# A nanobody meets the helical face of RelE

The target is the bacterial addiction module toxin RelE: MMKTMKKLVWIGDALKQLKQFPEEIKDSIGYALHQVQEGKVPRNAKPLKGLRPAVMEIVSDYDTNTYRTVYTVKIAEVVYVLHCFQKKSKRGIKTPKQEVELIKQRLREAEILSQNKR

The starting nanobody is: QVQLVESGGGLVQAGGSLRLSCAASGLTSSITVTAWFRRAPGKEREFVAAIFRSSGLTYYADSVKGRFTISRDHAKNTVSLQMNSLRPEDTAVYYCAALEDFFLGTLTSPESYDYWGQGTRVTVSA

Folding the sequences together gives this model.
Amino acid sequence: MMKTMKKLVWIGDALKQLKQFPEEIKDSIGYALHQVQEGKVPRNAKPLKGLRPAVMEIVSDYDTNTYRTVYTVKIAEVVYVLHCFQKKSKRGIKTPKQEVELIKQRLREAEILSQNKR
Amino acid sequence: QVQLVESGGGLVQAGGSLRLSCAASGLTSSITVTAWFRRAPGKEREFVAAIFRSSGLTYYADSVKGRFTISRDHAKNTVSLQMNSLRPEDTAVYYCAALEDFFLGTLTSPESYDYWGQGTRVTVSA
């Protein structure tokens, strides 16, 4: 069966933030995002439930830091990368409130973009 | 600028093996992914395998998984493709390609790649 690859769309400064990450983290995120484009769920991804549409995050650890890449699922044939950020390791895995509010804002932008592409 | 030179192609019987090499020269530190593509007679280029320079992560086309292995040698700026259990349908010109920024394109799309070698021919006889 021919596989249809989803397109990646970067919201706000998400790509600029990602490019500041360590090279090994960028490789890991690029590999994971390719899997998402194939319609798969990477092993290092987990849901951010409660957001609409369903929102996933790729969790990447390097040294003592954790890097998060937040993307959408189920918005047509497009993967929207909403936010990429670094989280200090001692705070557990919970996403800081400031980051959650930005993610919500950019999720709304992605929803609007997907409606206009129709 | 980056130059890529492939070697190792040839004629082999079905079930046999070949090892291709891709030597990179020039500003090779700018490369993030090296990949192999192939073009069979009368067909368009298709993705075969890729390797990430920093992490060593690999990705394979479904048609070659378990038979082909991509690997790298940092000291010599070379990437190799070990091709085992070859089939007549693996007959193609094999191209080495490299790209600098994989977030702006698609890993498996030829149009995403910035540099290309001249190709090396692989013929697998029945």
């Amino acid at each position: 069966m021919m596989k249809t690859m989803k397109k990646l769309v970067w919201i706000g400064d998400a790509l600029k933030q990602l490019k500041q990450f360590p090279e090994e983290i960028k490789d890991s995120i690029g590999y994971a995002l390719h899997q998402v484009q194939e319609g798969k769920v990477p092993r290092n991804a987990k849901p951010l439930k409660g957001l609409r549409p369903a929102v996933m995050e790729i969790v990447s650890d390097y040294d003592t830091n954790t890097y998060r890449t937040v993307y959408t699922v189920k918005i047509a044939e497009v993967v929207y990368v909403l936010h990429c950020f670094q989280k200090k390791s001692k705070r557990g895995i919970k996403t800081p409130k400031q980051e959650v509010e930005l993610i919500k804002q950019r999720l709304r932008e992605a929803e609007i973009l997907s409606q206009n592409k129709r | 600028q980056v130059q890529l030179v492939e070697s190792g192609g040839g004629l082999v019987q079905a079930g046999g093996s070949l090892r291709l090499s891709c030597a990179a020269s020039g500003l090779t530190s700018s490369i993030t992914v090296t990949a192999w593509f192939r073009r069979a007679p009368g067909k368009e280029r298709e993705f075969v395998a890729a390797i990430f320079r920093s992490s060593g992560l690999t990705y394979y086309a479904d048609s070659v998984k378990g038979r082909f292995t991509i690997s790298r040698d940092h000291a010599k700026n070379t990437v190799s493709l070990q091709m085992n259990s070859l089939r007549p349908e693996d007959t193609a010109v094999y191209y080495c390609a490299a790209l600098e920024d994989f977030f702006l394109g698609t890993l498996t799309s030829p149009e995403s790649y910035d540099y290309w070698g001249q190709g090396t021919r692989v013929t697998v006889s029945a």

The site on RelE pairs a hydrophobic patch (Trp10, Leu15, Leu18) with a helix presenting Glu23, Lys26, Asp27, Gly30, Tyr31, His34 and Glu38. The nanobody approaches through its CDR2 and CDR3 loops. Every structure and binding effect here is computed, not measured.

Numbering runs sequentially along each chain, with no antibody scheme. Residues named here up to 40 belong to RelE, and those from 52 upward to the nanobody. Each design edits the template, meaning the best design so far.

## The hydrophobic patch and the neighbouring helix

In the starting template, Arg53 grazes Asp27, Ser54 makes a backbone hydrogen bond with it, Tyr59 bonds to His34 and Glu38, and Phe103 fills the patch. Does R53Y+S54D+Y59K+F103E keep, gain or lose binding? It is predicted to lose heavily, and no reliable bound arrangement emerges. Putting carboxylates in the oily patch and beside Asp27 is a likely cost.

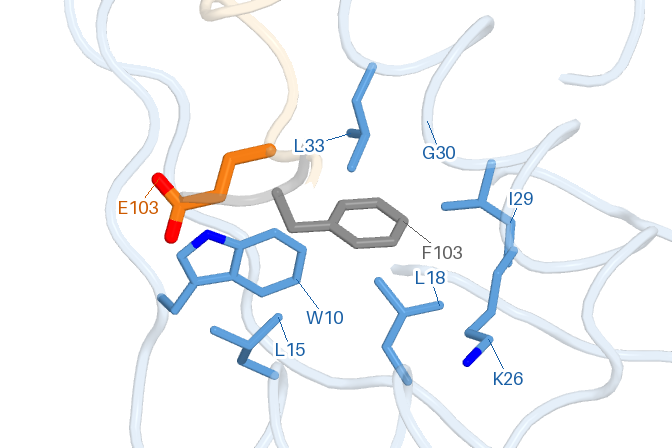
F103E overlaid on the template's pose near RelE's Trp10, Leu15 and Leu18, with the old side chain gray, the new one orange and target residues blue. In every panel, a dashed line is a polar contact in that particular model; the text goes by what most predictions agree on, which may be fewer bonds.

Phe52 rests on Asp27 and Tyr31, Phe102 on Lys26 and Gly30, and Leu107 on His34. Does F52Y+F102E+L107T hurt or help? It hurts predicted binding badly, leaving the nanobody's placement uncertain. All three contacts become more polar, and Glu102 may be repelled by Asp27.

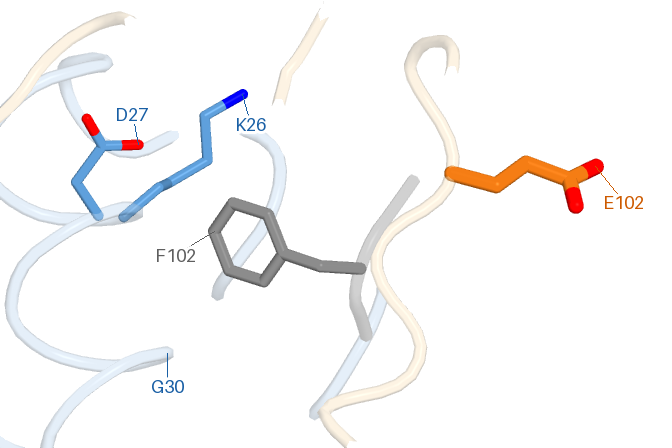
F102E overlaid on the template's pose beside RelE's Lys26, Asp27 and Gly30.

Ser55 hydrogen-bonds to Asp27, Phe103 occupies the patch, and Thr108 leans on His34. If we make S55Y+F103M+T108Q, do we lose affinity? Yes, predicted affinity falls sharply. There is no dependable complex to inspect, but tyrosine may be too large for serine's place.

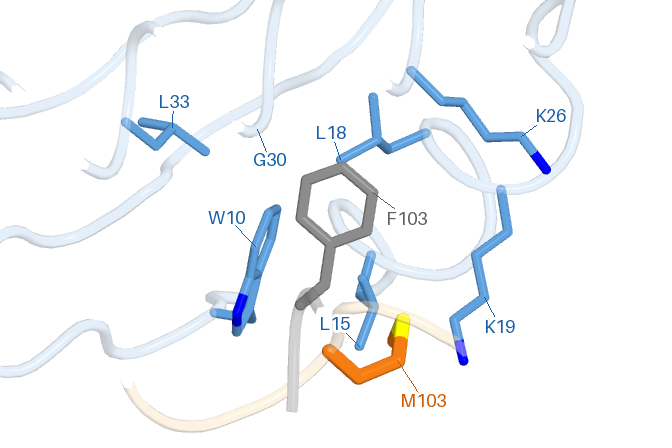
F103M overlaid on the template's pose among RelE's Trp10, Leu15 and Leu18.

## Around Asp27 and Tyr31

F52H+S55M+F102Q+T108S alters contacts along the helix, with Tyr31, Asp27, Lys26 and His34 respectively. Does it help or harm? It greatly harms modelled binding, and the docking is unresolved. Losing the Ser55 hydroxyl and the Phe52 phenyl ring could both matter.

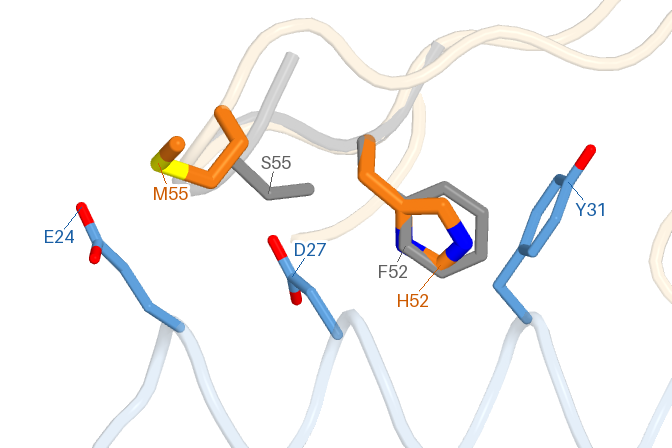
S55M and F52H overlaid on the template's pose near RelE's Glu24, Asp27 and Tyr31.

Phe52 and Tyr59 both touch Tyr31, Arg53 skims Asp27, and Asp101 forms a salt bridge with Lys19. Is F52L+R53G+Y59L+D101L expected to keep binding? No, the expected loss is large, with no trustworthy fit. Leucines may substitute poorly for flat rings, and they cannot supply the lost polar bonds.

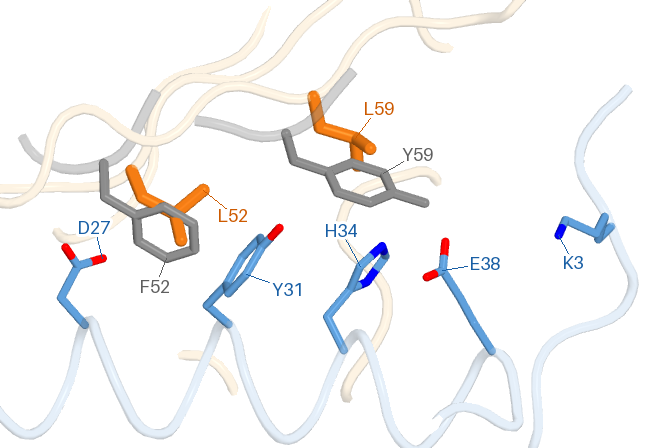
Y59L and F52L with RelE's Asp27, Tyr31, His34 and Glu38.

Phe102 and Phe103 cover Lys26, Gly30 and the patch, Thr106 brushes Met5 and Gln37, and Thr108 meets His34. Does F102L+F103I+T106E+T108S hurt or help? It hurts severely in the prediction, which settles on no clear complex. Shrinking both rings together may leave too little surface against RelE.

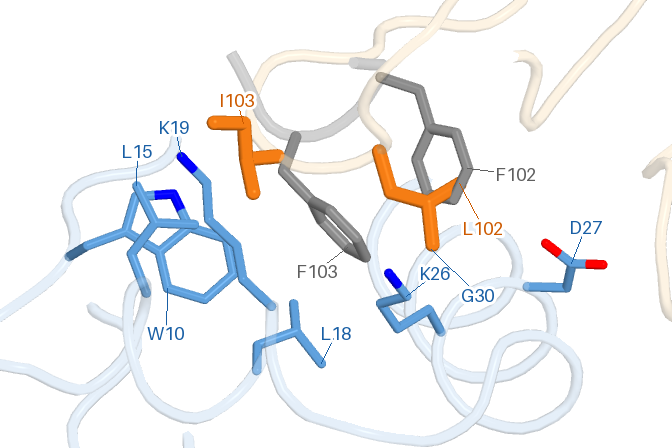
F103I and F102L with RelE's Trp10, Leu15, Leu18 and Lys26.

Phe52 and Ser55 hold Asp27, Thr58 just reaches Tyr31, and Phe103 sits in the patch. Does F52Y+S55N+T58L+F103Y cost affinity? Yes, computed affinity drops steeply, and the new contacts cannot be assigned. One suspect is the Tyr103 hydroxyl, which could be buried without a partner.

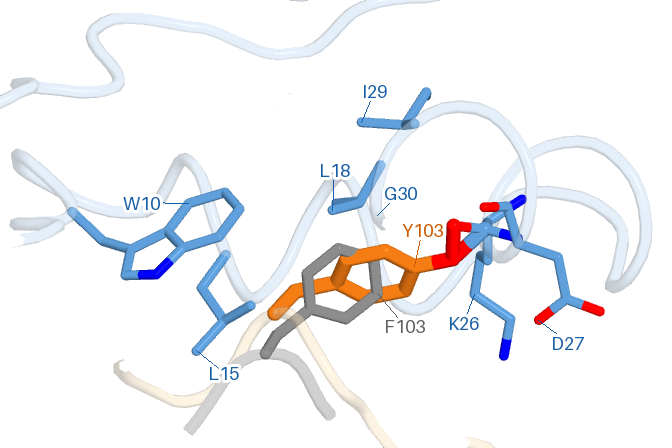
F103Y with RelE's Trp10, Leu15, Leu18 and Ile29.

Ser54 and Ser55 bond to Asp27, Leu57 lies against Tyr31, and Phe103 covers the patch. Does S54I+S55G+L57A+F103Y help or harm? It does great harm to predicted binding, again without a credible docking. Tyr103 recurs, but trimming CDR2's contacts at 55 and 57 is an equally plausible cause.

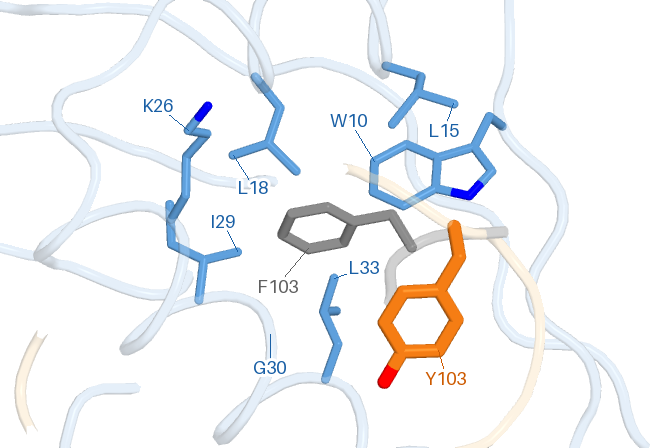
F103Y overlaid on the template's pose among RelE's Trp10, Leu18 and Leu33.

Phe52, Tyr59 and Leu107 together span the helix from Asp27 to Glu38. Does F52R+Y59L+L107T keep, gain or lose binding? It is likely to lose a great deal, and its placement is unreliable. Phe103 is untouched, which suggests that the patch alone cannot hold the nanobody.

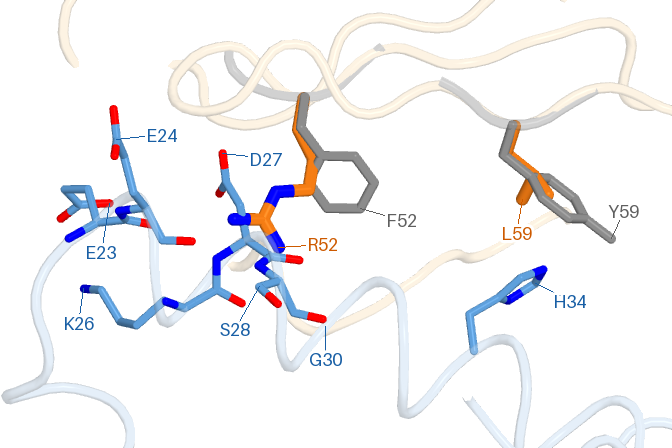
Y59L and F52R overlaid on the template's pose near RelE's Glu23, Asp27 and His34.

Ser55 bonds to Asp27, Tyr59 bonds to His34 and Glu38, and Leu104 grazes Leu15. Does S55I+Y59W+L104I hurt or help? It hurts predicted binding, though less drastically. No firm complex emerges, so the loss of both hydrogen-bonding hydroxyls is only a possible explanation.

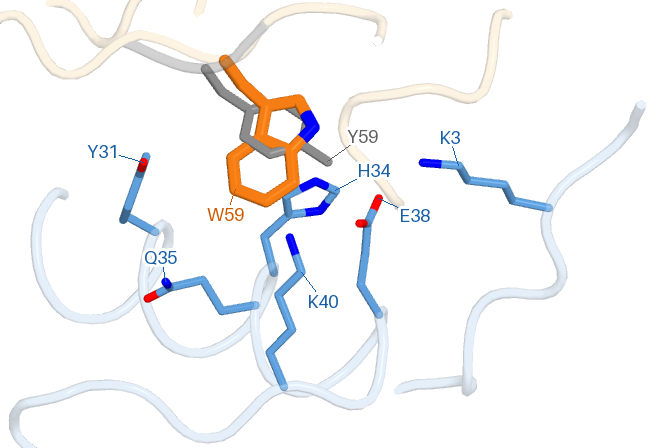
Y59W with RelE's Tyr31, His34 and Glu38.

## The acidic end of the helix and the rim of the patch

Ser54 meets Asp27 through a backbone hydrogen bond, Thr58 and Leu104 lightly touch Tyr31 and Leu15 respectively, and Gly105 has no lasting contact. If we make S54A+T58A+L104G+G105T, do we lose affinity? No, we are predicted to gain it, and this becomes the template.

Ala54 keeps the backbone bond and adds packing against Glu23. Ala58 still grazes Tyr31, Gly104 has no stable partner, Thr105 brushes Gln37, and Phe103 loses its contact with Ile29. The gain may come from Ala54 or a reshaped CDR3, but no edit is isolated.

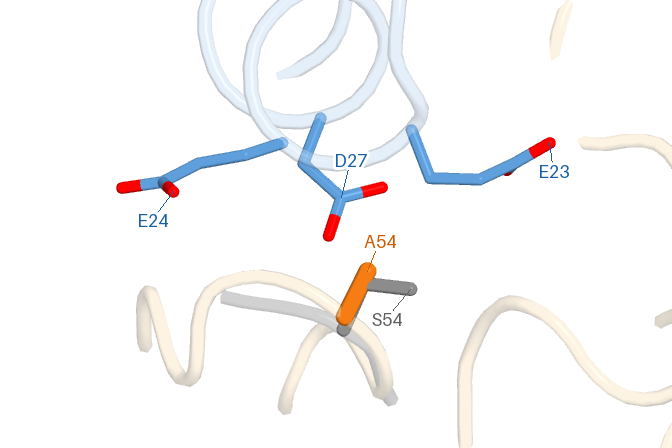
S54A with RelE's Glu23, Glu24 and Asp27.

Arg53 skims Asp27, Ser55 bonds to it, Phe103 reaches the patch, Lys26 and Gly30, and Leu107 rests on His34. Does R53F+S55A+F103I+L107I help or harm? It harms modelled binding. Phe53 and Ile107 preserve the old contacts, but Ala55 loses the side-chain bond to Asp27, and Ile103 holds the patch without reaching Lys26 or Gly30. Those losses probably outweigh Phe52's new contact with Gly30.

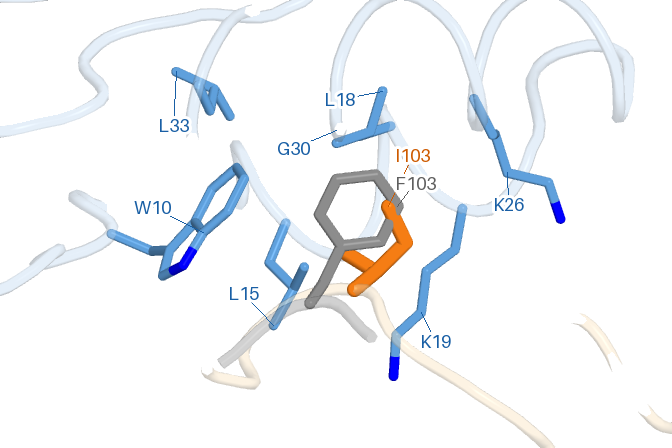
F103I with RelE's Trp10, Leu15, Leu18, Lys26 and Gly30.

Phe52, Ser55 and Leu57 together cover Asp27, Ser28 and Tyr31, while Phe103 fills the patch. Does F52N+S55R+L57K+F103E keep, gain or lose binding? A large loss is predicted, with no dependable pose. Any attraction between the new positive charges and RelE's acids probably cannot repay lost packing and a buried glutamate.

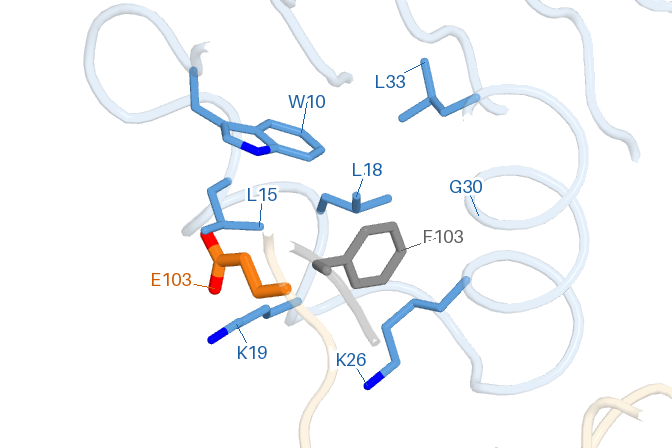
F103E overlaid on the template's pose near RelE's Trp10, Leu15, Leu18 and Lys26.

## His34, Glu38 and the CDR3 loop

Tyr59 lies on Tyr31 and His34 and bonds to Glu38, Asp101 pairs with Lys19, and Phe102 touches Gly30. Does Y59R+D101Y+F102Q hurt or help? It helps predicted binding, and all three edits enter the template.

Arg59 hydrogen-bonds to His34 and forms a salt bridge with Glu38, although it sits near the like-charged Lys40. Tyr101 packs against Gly30 and bonds to its backbone, while Gln102 has no consistent contact. Leu107 gains a backbone bond with His34, and Phe103 trades Leu15 for Ile29. Tyr101 may be taking over the job of the ring removed from 102.

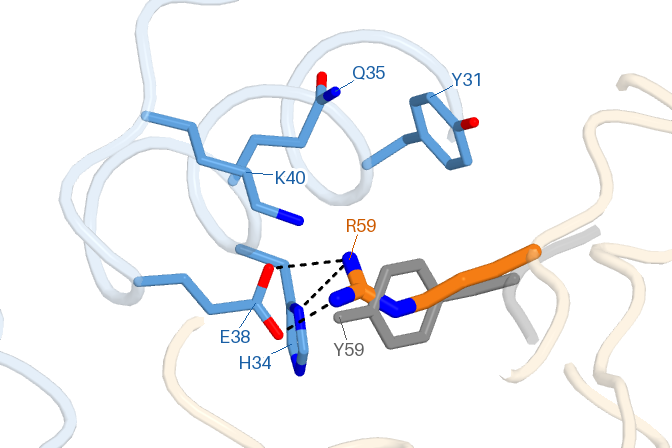
Y59R with RelE's His34, Glu38 and Lys40.

Now Ser55 bonds to Asp27, Ala58 has a backbone bond with Tyr31, Arg59 pairs with Glu38, and Thr106 rests on Met5. If we make S55T+A58T+R59Y+T106E, do we lose affinity? No, predicted affinity is about the same, and the template stays.

Thr55 loses the side-chain bond but touches Glu24, and Tyr59 exchanges arginine's polar bonds for packing on Tyr31 and His34. Thr58 and Glu106 keep the old contacts, so the trades may simply cancel.

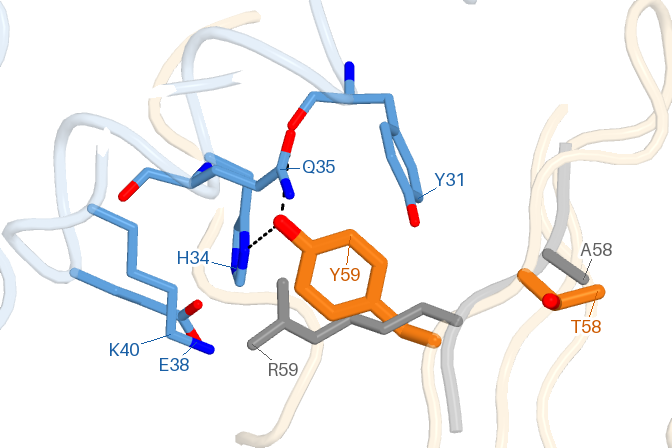
R59Y and A58T with RelE's Tyr31, His34 and Glu38.

With Arg59 on His34 and Glu38, Tyr101 on Gly30, Phe103 in the patch and Thr106 on Met5, does R59Y+Y101D+F103L+T106I help or harm? It helps computed binding and becomes the template.

Tyr59 lies against Tyr31 and His34 and bonds to Glu38. Leu103 contacts Trp10, Leu15, Leu18 and Lys26, and Ile106 offers Met5 a more hydrophobic partner. Asp101 does not recover its salt bridge, and Ala58 loses its backbone bond. The unedited Gln102, however, now packs against Lys26 and hydrogen-bonds to Glu23 and Asp27. Smaller neighbours may let its amide reach those acids.

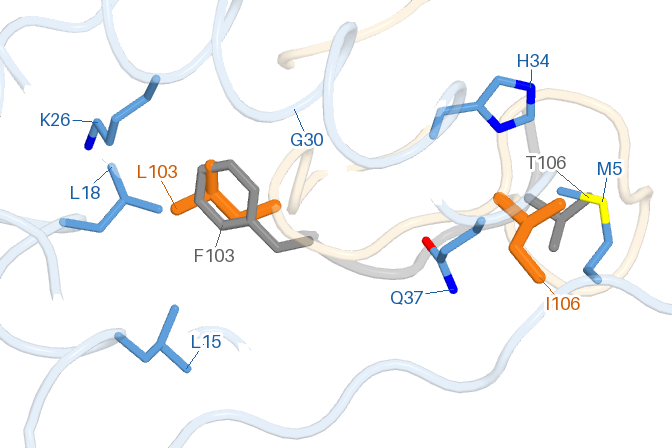
F103L and T106I with RelE's Met5, Leu15, Leu18 and Lys26.

Ala58 grazes Tyr31, Gly104 skims Leu8, Trp10 and Gln37, Thr105 brushes His34 and Gln37, and Ile106 leans on Met5. Does A58L+G104H+T105N+I106T keep, gain or lose binding? It is predicted to lose binding. Leu58 gains a backbone bond with Tyr31, His104 packs against Trp10 and Leu15, Thr106 still meets Met5, and Asn105 falls out of contact. These contacts do not explain the decline.

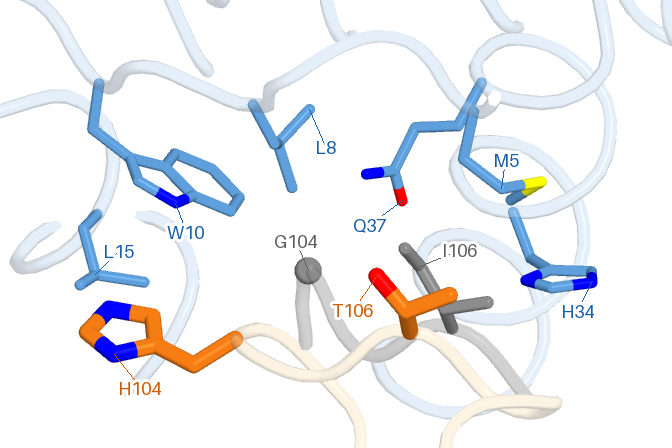
I106T and G104H with RelE's Met5, Trp10 and Leu15.

## The whole interface

The best design carries S54A+T58A+F102Q+F103L+L104G+G105T+T106I. It is predicted to bind far better than the start, with moderate confidence in its modelled interface.

Its sequence is: QVQLVESGGGLVQAGGSLRLSCAASGLTSSITVTAWFRRAPGKEREFVAAIFRASGLAYYADSVKGRFTISRDHAKNTVSLQMNSLRPEDTAVYYCAALEDQLGTILTSPESYDYWGQGTRVTVSA

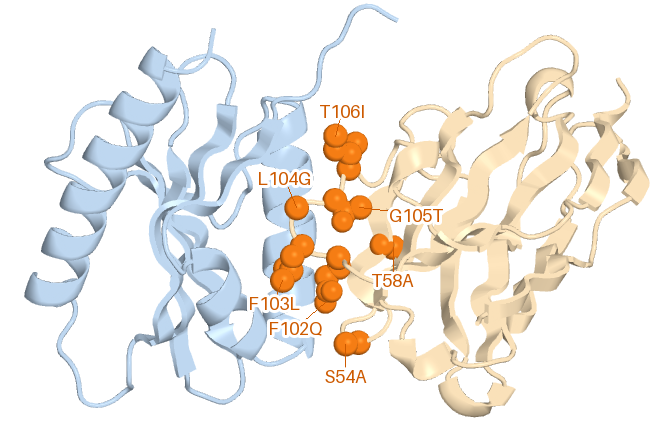
The final complex, with RelE pale blue, the nanobody pale orange and side chains that differ from the start as orange spheres.

In CDR2, the predictions favor hydrophobic Phe52 and Leu57 against RelE's Tyr31, with small residues at 54 and 55 keeping backbone bonds to Asp27. Position 59 should engage His34 and Glu38, as either tyrosine or arginine can.

In CDR3, they favor leucine or phenylalanine at 103 for the patch, a neutral hydrogen-bond donor such as Gln102 beside Glu23 and Asp27, and Leu107 and Thr108 against His34. The best design also has glycine at 104 and a hydrophobic Ile106 on Met5, and it does without the Lys19 salt bridge.

The predictions disfavor designs that replace Phe52, put a bulky residue at 55, or give 103 a charge or hydroxyl. Hydrophobicity at 103 is no guarantee either, since designs with methionine or isoleucine there also fare worse. Because every edit comes in a combination, each of these preferences is an inference.